Q: The target is an ABM domain-containing protein from Bacteroidota, possibly a single domain of it: MTKKVFAYIWEYIVKEEYMTEFEKVYGPEGDWVQLFRKGKGYFATDLDQDMHSTNRFLTVDYWNTKEDRDNFHKKYSKEFLELDKHCERFTEQERLIGDFDTTMNRYYKM

The starting binder is a nanobody, numbered sequentially along its chain: EVQLVESGGGLVRAGGSLRLSCAASLRTPLSSFITMGWFRQDPGKEREFVAAIIIDYGITSYPDSVKGRFTISKDNARNAVYLQMNNLKPEDTAVYYCAVKDKFSLGPSFYQYWGQGTQVTVSS

Co-folded model of the target and the binder:
Amino acid sequence: MTKKVFAYIWEYIVKEEYMTEFEKVYGPEGDWVQLFRKGKGYFATDLDQDMHSTNRFLTVDYWNTKEDRDNFHKKYSKEFLELDKHCERFTEQERLIGDFDTTMNRYYKM
Amino acid sequence: EVQLVESGGGLVRAGGSLRLSCAASLRTPLSSFITMGWFRQDPGKEREFVAAIIIDYGITSYPDSVKGRFTISKDNARNAVYLQMNNLKPEDTAVYYCAVKDKFSLGPSFYQYWGQGTQVTVSS
């Protein structure tokens, strides 16, 4: 059986001097995921690095529903906004790819 | 296409007040964006962040230079955002721009759509 989740995808062009810190903060064990885990309905995050343009990354954040992600922003808005402010220095560009209803066969994250 | 139109600029004496307005096009309500901000630019200088609001939540941010004197607010009925500027000083003289972004962020970066600007002049 497949699972339907809400996916939220961002693209980042990362400044060369911040590559290591970006990967640490945005990675699956990083500060963003630690914050997201406080939210009801948070499911998973992927950090994808472009193999042909290595300063280009995508994040895919998965939530059970869009409502769960919206409620997370409301409840943890202070923490979210503070972390975002710190992180803006890492990147040259950030672009919202979109919000998606996602059908997947992945169920588990430890 | 998103169009933003500022209004309410003008000439005012130091200590006075002005209210700037930013209206979005009828086809694109302001509620379509997450964050709206006001910026200003002196001739020959970098654009300066002045205020931001997370539209749906009413969360605001201001730099110290205007905190306590400027207030950003929204009016859903008129599809507009305002910047109330009180106790104006000559150093507040600038072209003021409104801008929006589809990002949950109070920081000054990555605004996507900008208005054309409105002149504010504060005389001694």
């Amino acid at each position: 059986m497949t699972k339907k989740v809400f996916a939220y995808i961002w693209e980042y062009i990362v400044k060369e001097e911040y590559m290591t810190e970006f990967e640490k903060v945005y990675g699956p064990e990083g500060d963003w995921v630690q914050l997201f885990r406080k939210g009801k309905g948070y499911f998973a995050t992927d950090l994808d690095q472009d193999m042909h343009s290595t300063n280009r990354f995508l994040t895919v954040d998965y939530w059970n529903t869009k409502e769960d992600r919206d409620n997370f922003h409301k409840k943890y808005s202070k923490e979210f906004l503070e972390l975002d402010k710190h992180c803006e220095r890492f990147t040259e560009q950030e672009r919202l790819i979109g919000d998606f209803d996602t059908t997947m066969n992945r169920y588990y994250k430890m | 296409e998103v169009q933003l139109v500022e209004s309410g600029g003008g000439l005012v004496r130091a200590g006075g007040s002005l209210r700037l307005s930013c209206a979005a096009s009828l086809r694109t309500p302001l509620s379509s964006f997450i964050t709206m901000g006001w910026f200003r630019q002196d001739p020959g200088k970098e654009r300066e962040f002045v205020a931001a609001i997370i539209i749906d939540y009413g969360i605001t941010s201001y730099p110290d230079s205007v905190k306590g004197r400027f207030t950003i607010s929204k009016d859903n009925a008129r599809n507009a955002v305002y910047l109330q500027m009180n106790n104006l000083k000559p150093e507040d003289t600038a072209v003021y721009y409104c801008a929006v972004k589809d990002k949950f962020s109070l920081g000054p970066s990555f605004y996507q759509y900008w208005g054309q600007g409105t002149q504010v002049t504060v005389s001694s």

Where do they meet?

A: On a helical stretch of the target from Lys66 to Glu88, plus Thr91 and strand residues including Trp10, Glu94, Leu96 and Asp99. The binder's CDR3 supplies most contacts, with Phe104 against the helices and Lys103 beside the target's acidic Asp84, Glu88 and Glu94. All structures are computed, and changes in binding reflect how a model rates each interface, not measurements.

Q: What does the binder mutation Phe33Glu do?

A: Predicted binding is stronger. Phe33, in CDR1, has no steady contact, whereas glutamate forms a salt bridge with the target's Arg69 and a hydrogen bond to His73. These apparently outweigh the like charge of nearby Asp70, although contacts also rearrange elsewhere. This candidate becomes the parent sequence, the baseline for further mutations.

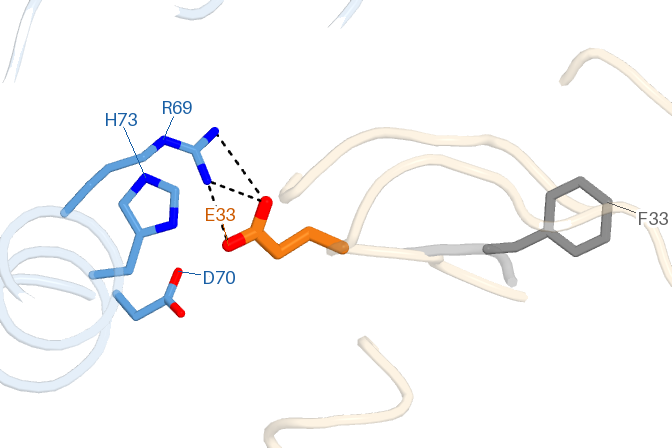
Phe33Glu near Arg69, Asp70 and His73, with the old binder overlaid on the new pose, the old side chain gray, the new one orange and target residues blue. Here and below, any dashes link polar atoms that lie close in one sampled model; the discussion ignores those that don't recur across predictions.

Q: And Ser31Gly/Tyr57Ala/Gly107Arg/Phe110Arg?

A: The modelled interface improves, and all four carry forward. In CDR3, Gly107 only grazes the target's Glu88, but arginine forms salt bridges with Asp84, Glu88 and Glu94. Arg110 trades phenylalanine's broad packing for hydrogen bonds to Thr91 and a salt bridge with Glu94. Position 31 stays marginal, and Ala57 gives up packing on the target's His73 and Lys74. Positive charge plausibly suits the acidic patch, but no mutation is isolated.

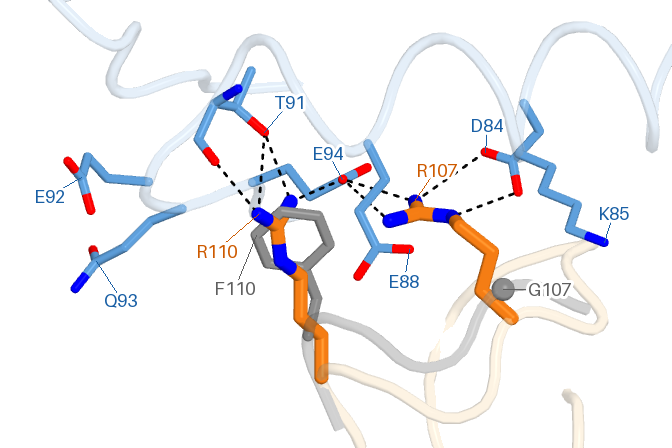
Phe110Arg and Gly107Arg beside the target's Asp84, Glu88, Thr91 and Glu94.

Q: How does Gly31Ser/Leu106Phe/Arg107Pro/Arg110His fare?

A: Predicted binding is much weaker, and no reliable pose emerges. Both arginines facing the acidic patch are gone, and the leucine against the target's Leu81 becomes bulkier. Proline may also distort CDR3.

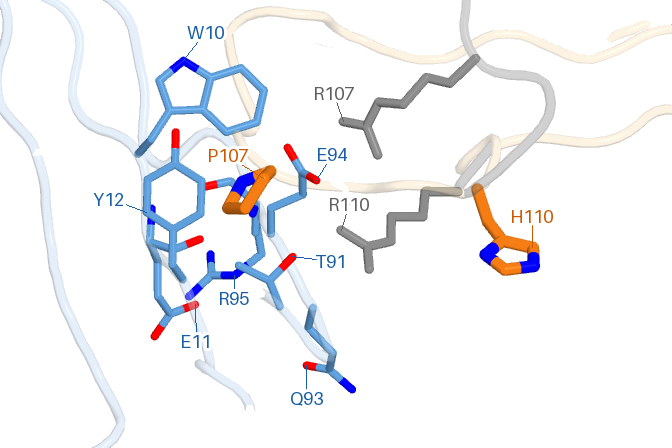
Arg110His and Arg107Pro overlaid on the parent's pose, near the target's Trp10, Thr91 and Glu94.

Q: What about Ala57Trp/Phe104Trp?

A: The pair is predicted to impair binding severely. Phe104 lies against the target's His73, Ser77, Phe80 and Leu81, but Trp104 keeps only His73, while Trp57 in CDR2 takes over that surface. The binder's Ser32 also loses its hydrogen bonds to Arg69 and Asp99. The large rings may be competing for one spot.

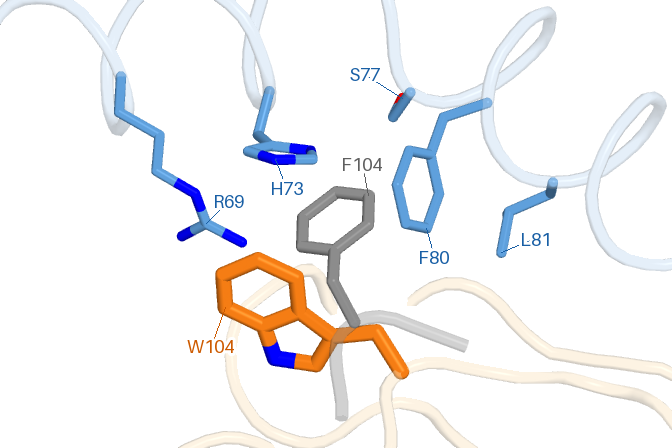
Phe104Trp with the target's His73, Ser77, Phe80 and Leu81.

Q: What happens with Phe104Tyr/Leu106His/Ser109Asp/Arg110His?

A: The modelled interface deteriorates sharply, leaving the binder's placement uncertain. Two hydrophobic contacts become more polar, and the arginine paired with the target's Glu94 disappears. Aspartate also replaces a serine that hydrogen-bonds to Glu88, probably inviting repulsion.

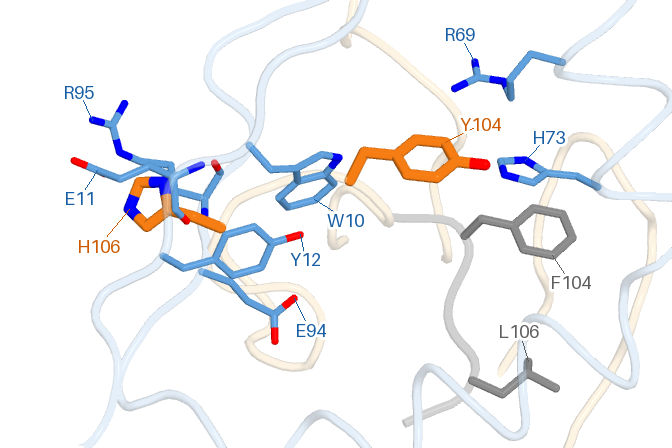
Phe104Tyr and Leu106His overlaid on the parent's pose, with the target's Trp10, Arg69, His73 and Glu94.

Q: And Glu33Asp/Phe104Met/Leu106Thr/Ser109Asp?

A: Predicted binding is far weaker, with no dependable pose. The shorter Asp33 may not reach the target's Arg69 and His73, methionine and threonine may cover Leu81 less well, and Asp109 again brings an acid toward Glu88. Their effects cannot be separated.

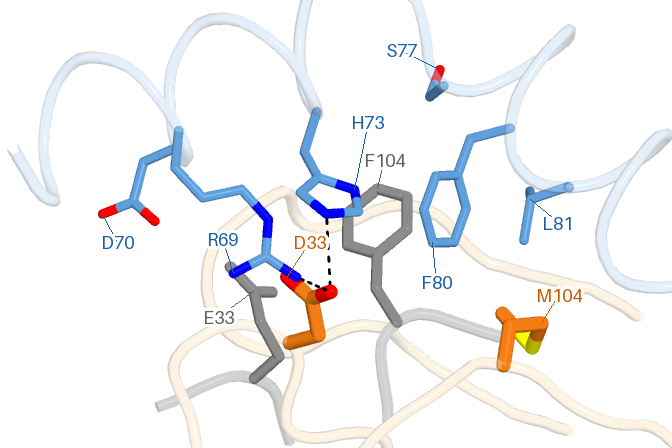
Glu33Asp and Phe104Met with the target's Arg69, His73, Phe80 and Leu81.

Q: What follows from Ser105Met/Arg110Gly?

A: The modelled interface deteriorates greatly. Ser105 hydrogen-bonds to the target's Asp84, which methionine merely brushes, and Gly110 keeps none of arginine's hold on Thr91 and Glu94. The binder's Lys103 also loses its salt bridge with Asp84, suggesting these polar contacts support one another.

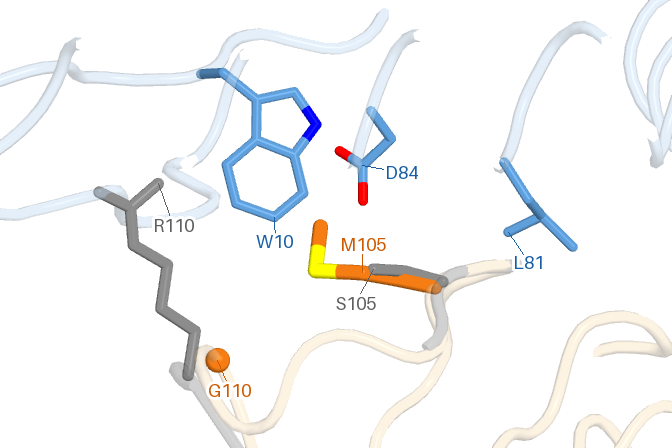
Arg110Gly and Ser105Met, with the old binder overlaid on the new pose and the target's Trp10, Leu81 and Asp84.

Q: What does Ile59Ser do alone?

A: It is predicted to impair binding greatly. Ile59, in CDR2, rests only lightly on the target's Ser77 and Leu81. Serine gains a hydrogen bond to Ser77, but the pose shifts: the binder's Phe104 leaves His73 and Ser77, and its Ser105 lets go of Asp84. Isoleucine probably helps position the binder despite its light contact.

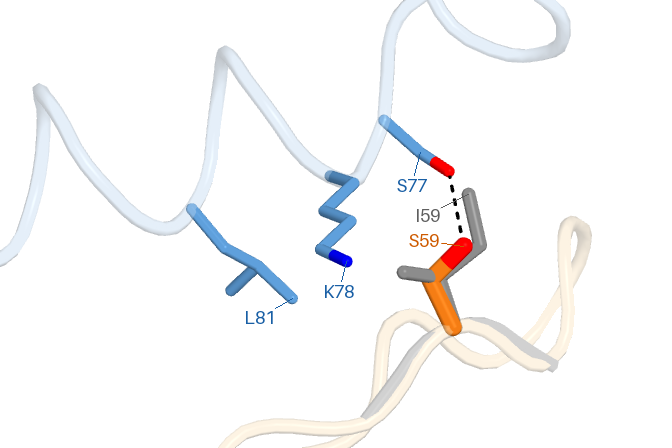
Ile59Ser near the target's Ser77, Lys78 and Leu81, with the old binder overlaid on the new pose.

Q: And Asp102Ser/Arg107Val?

A: Predicted binding is much weaker, and the model cannot place the binder confidently. Asp102 lies against the target's Leu96, and Arg107 spans Asp84, Lys85, Glu88 and Glu94. Both replacements are smaller, so lost reach could matter as well as altered charge.

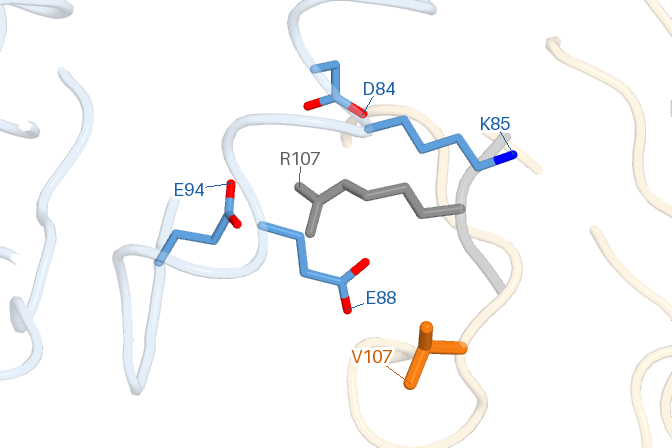
Arg107Val overlaid on the parent's pose, beside the target's Asp84, Lys85, Glu88 and Glu94.

Q: How does Arg110Lys compare?

A: Predicted binding is weaker. Lysine keeps the charge but only skims the target from Thr91 to Glu94, and the binder's Arg107 loses its salt bridge with Glu88. Arginine's broad guanidinium group seems better able to engage Thr91 and Glu94 together.

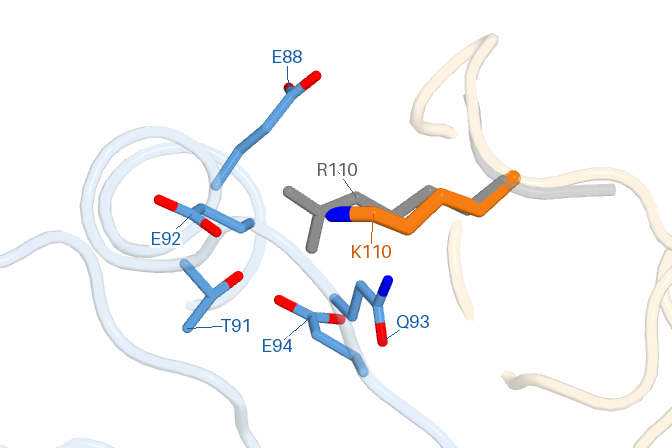
Arg110Lys with the target's Glu88 and Thr91 through Glu94.

Q: What about Lys103Ser/Phe104Leu?

A: The modelled interface deteriorates severely, with no trustworthy pose. Lys103 lies along the target's Trp10 and pairs with Asp84 and Glu94, and serine has neither the length nor the charge for that. Leucine removes the neighbouring aromatic ring, so either mutation could be responsible.

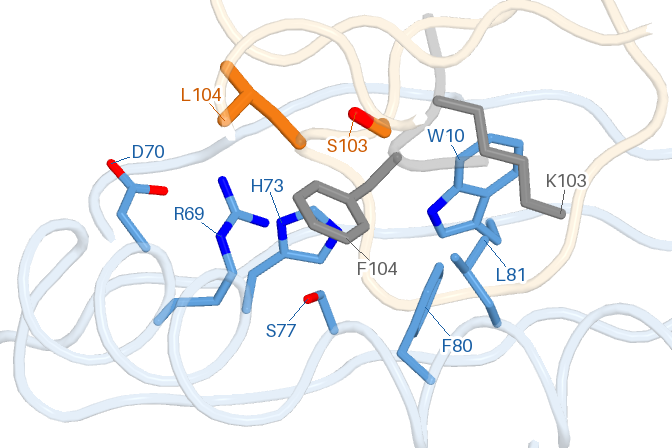
Phe104Leu and Lys103Ser with the target's Trp10, His73, Phe80 and Leu81.

Q: And Ser32Gly?

A: This mutation is predicted to impair binding heavily, and the pose becomes uncertain. Ser32 touches the target's Lys66 and hydrogen-bonds to Arg69 and Asp99. Glycine removes the hydroxyl and may also make CDR1 too flexible.

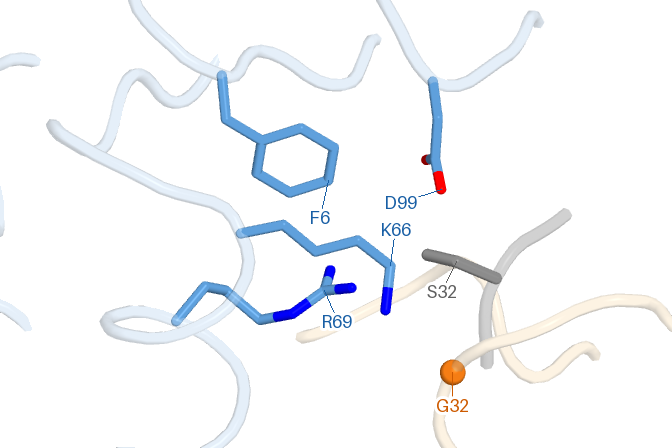
Ser32Gly near the target's Phe6, Lys66, Arg69 and Asp99.

Q: How does Phe104Leu/Ser105Asp/Arg107Met/Ser109Met fare?

A: Predicted binding is far weaker, without a convincing pose. Besides losing the ring at 104, the binder gives up Arg107's salt bridges and Ser109's hydroxyl beside the target's Glu88. Asp105 would also face Asp84, a likely repulsion.

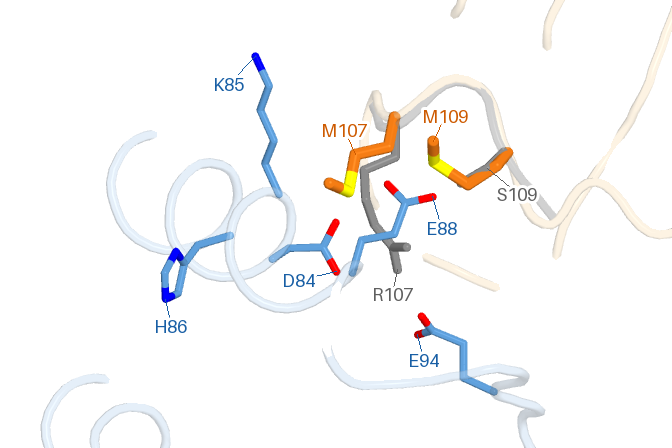
Arg107Met and Ser109Met overlaid on the parent's pose, near the target's Asp84, Glu88 and Glu94.

Q: What does Asp56Ile/Arg107Asn do?

A: The modelled interface deteriorates markedly. Ile56 adds packing on the target's Asp70 and Lys74, where aspartate only grazes Lys74. Asn107 hydrogen-bonds to Glu88 but gives up arginine's wider contacts, and the binder's Ser32 loses its hydrogen bonds. Either mutation may drive the decline.

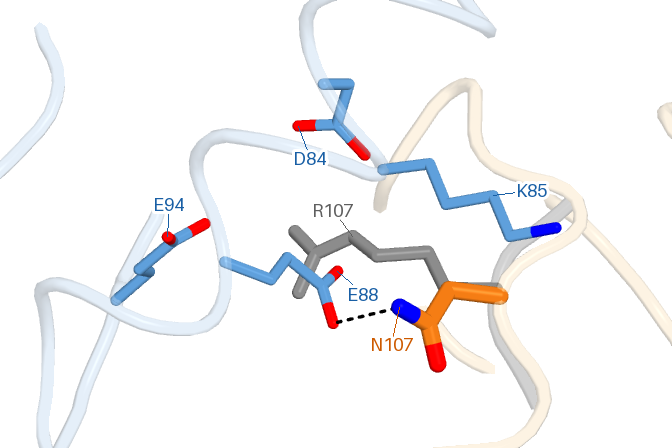
Arg107Asn beside the target's Asp84, Lys85, Glu88 and Glu94.

Q: And Arg110Tyr?

A: It is predicted to impair binding. Tyrosine still hydrogen-bonds to the target's Thr91 and lies against Gln93 and Glu94, but cannot form a salt bridge. The binder's Lys103, Arg107 and Ser109 lose polar contacts too. Together with lysine's result, this suggests position 110 benefits from both charge and hydrogen bonding.

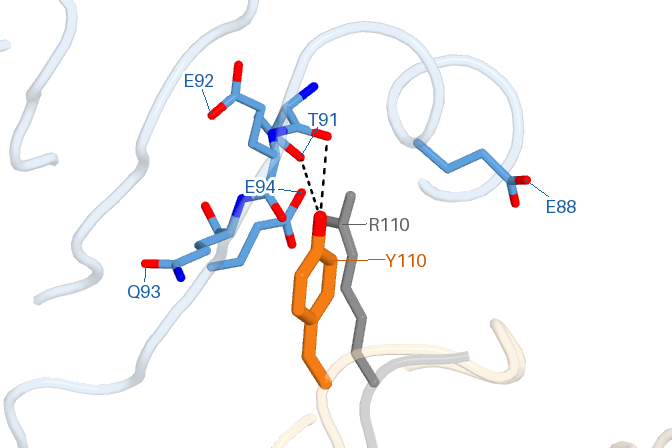
Arg110Tyr with the target's Glu88 and Thr91 through Glu94.

Q: What happens with Asp56Ser/Asp102Glu?

A: Predicted binding is stronger, and this becomes the parent sequence. The contacts do not explain why: position 56 still only grazes the target's Lys74, position 102 still meets Leu96, and the binder's Glu33 even loses its salt bridge with Arg69.

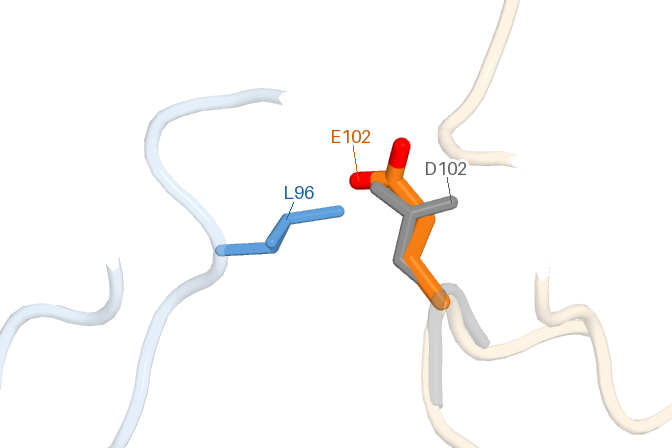
Asp102Glu beside the target's Leu96.

Q: What about Arg107Phe?

A: Predicted binding is essentially unchanged, so the parent sequence keeps arginine. Phenylalanine forfeits the salt bridges but still lies against the target's Lys85 and Glu88. The binder's Lys103 gains a bridge to Glu88, while its Arg110 loses the one to Glu94. A large side chain can apparently serve at 107 without charge.

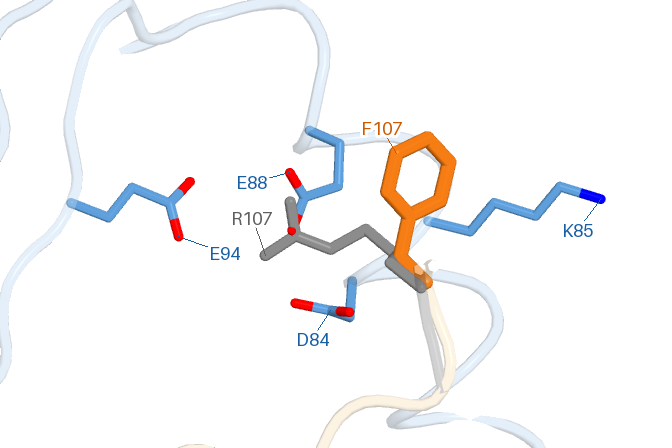
Arg107Phe with the target's Asp84, Lys85, Glu88 and Glu94.

Q: And Ser32Tyr/Glu33Phe/Ser105Arg/Arg110Pro?

A: The modelled interface deteriorates drastically, and no pose is reliable. Ser32 has only faint contacts by now, but the other mutations replace the binder's hydrogen-bonding partners for the target's His73, Asp84 and Thr91. Added bulk and proline's rigidity may contribute.

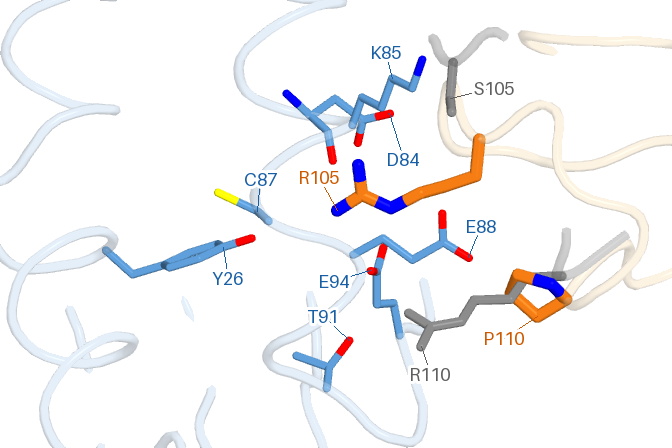
Arg110Pro and Ser105Arg overlaid on the parent's pose, near the target's Asp84, Glu88, Thr91 and Glu94.

Q: What does Phe104Leu do by itself?

A: Predicted binding is much weaker, with no confident placement. Leucine is hydrophobic too, but probably cannot match the flat ring's coverage of the target's His73, Ser77, Phe80 and Leu81.

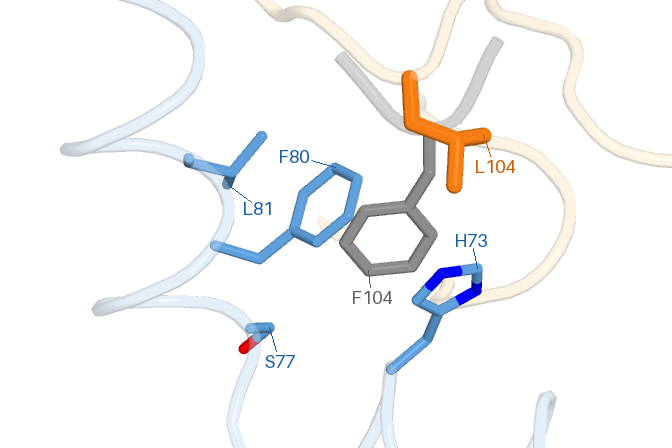
Phe104Leu with the target's His73, Ser77, Phe80 and Leu81.

Q: Which candidate is best overall?

A: The one carrying Ser31Gly/Phe33Glu/Asp56Ser/Tyr57Ala/Asp102Glu/Gly107Arg/Phe110Arg. Its modelled interface is confident, and its predicted binding is far stronger than at the start: EVQLVESGGGLVRAGGSLRLSCAASLRTPLGSEITMGWFRQDPGKEREFVAAIIISAGITSYPDSVKGRFTISKDNARNAVYLQMNNLKPEDTAVYYCAVKEKFSLRPSRYQYWGQGTQVTVSS

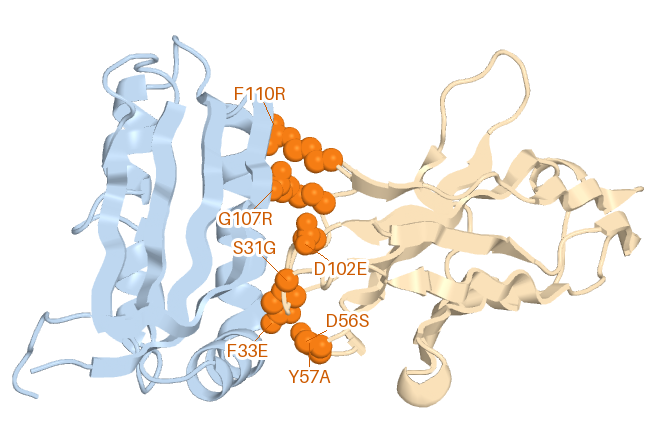
The whole final complex, with the target pale blue, the binder pale orange and side chains differing from the start as orange spheres.

Q: What does this target want from a binder?

A: The predictions favor a hydrophobic core, with the binder's Phe104 across the target's His73, Ser77, Phe80 and Leu81, and Ile54, Ile59 and Leu106 around Leu81. At the target's acidic patch, they favor the binder's Lys103 and Arg110, hydrogen-bonding serines at 105 and 109, and a large residue, arginine or phenylalanine, at 107. Elsewhere on the binder, Glu33 suits the target's His73, and Ser56 with Glu102 helps for unclear reasons.

Single mutations argue against leucine at 104, serine at 59, glycine at 32, and lysine or tyrosine at 110. Acids at 105 or 109, prolines in CDR3 and paired tryptophans at 57 and 104 also look unfavorable in the predictions, though that evidence comes only from combinations.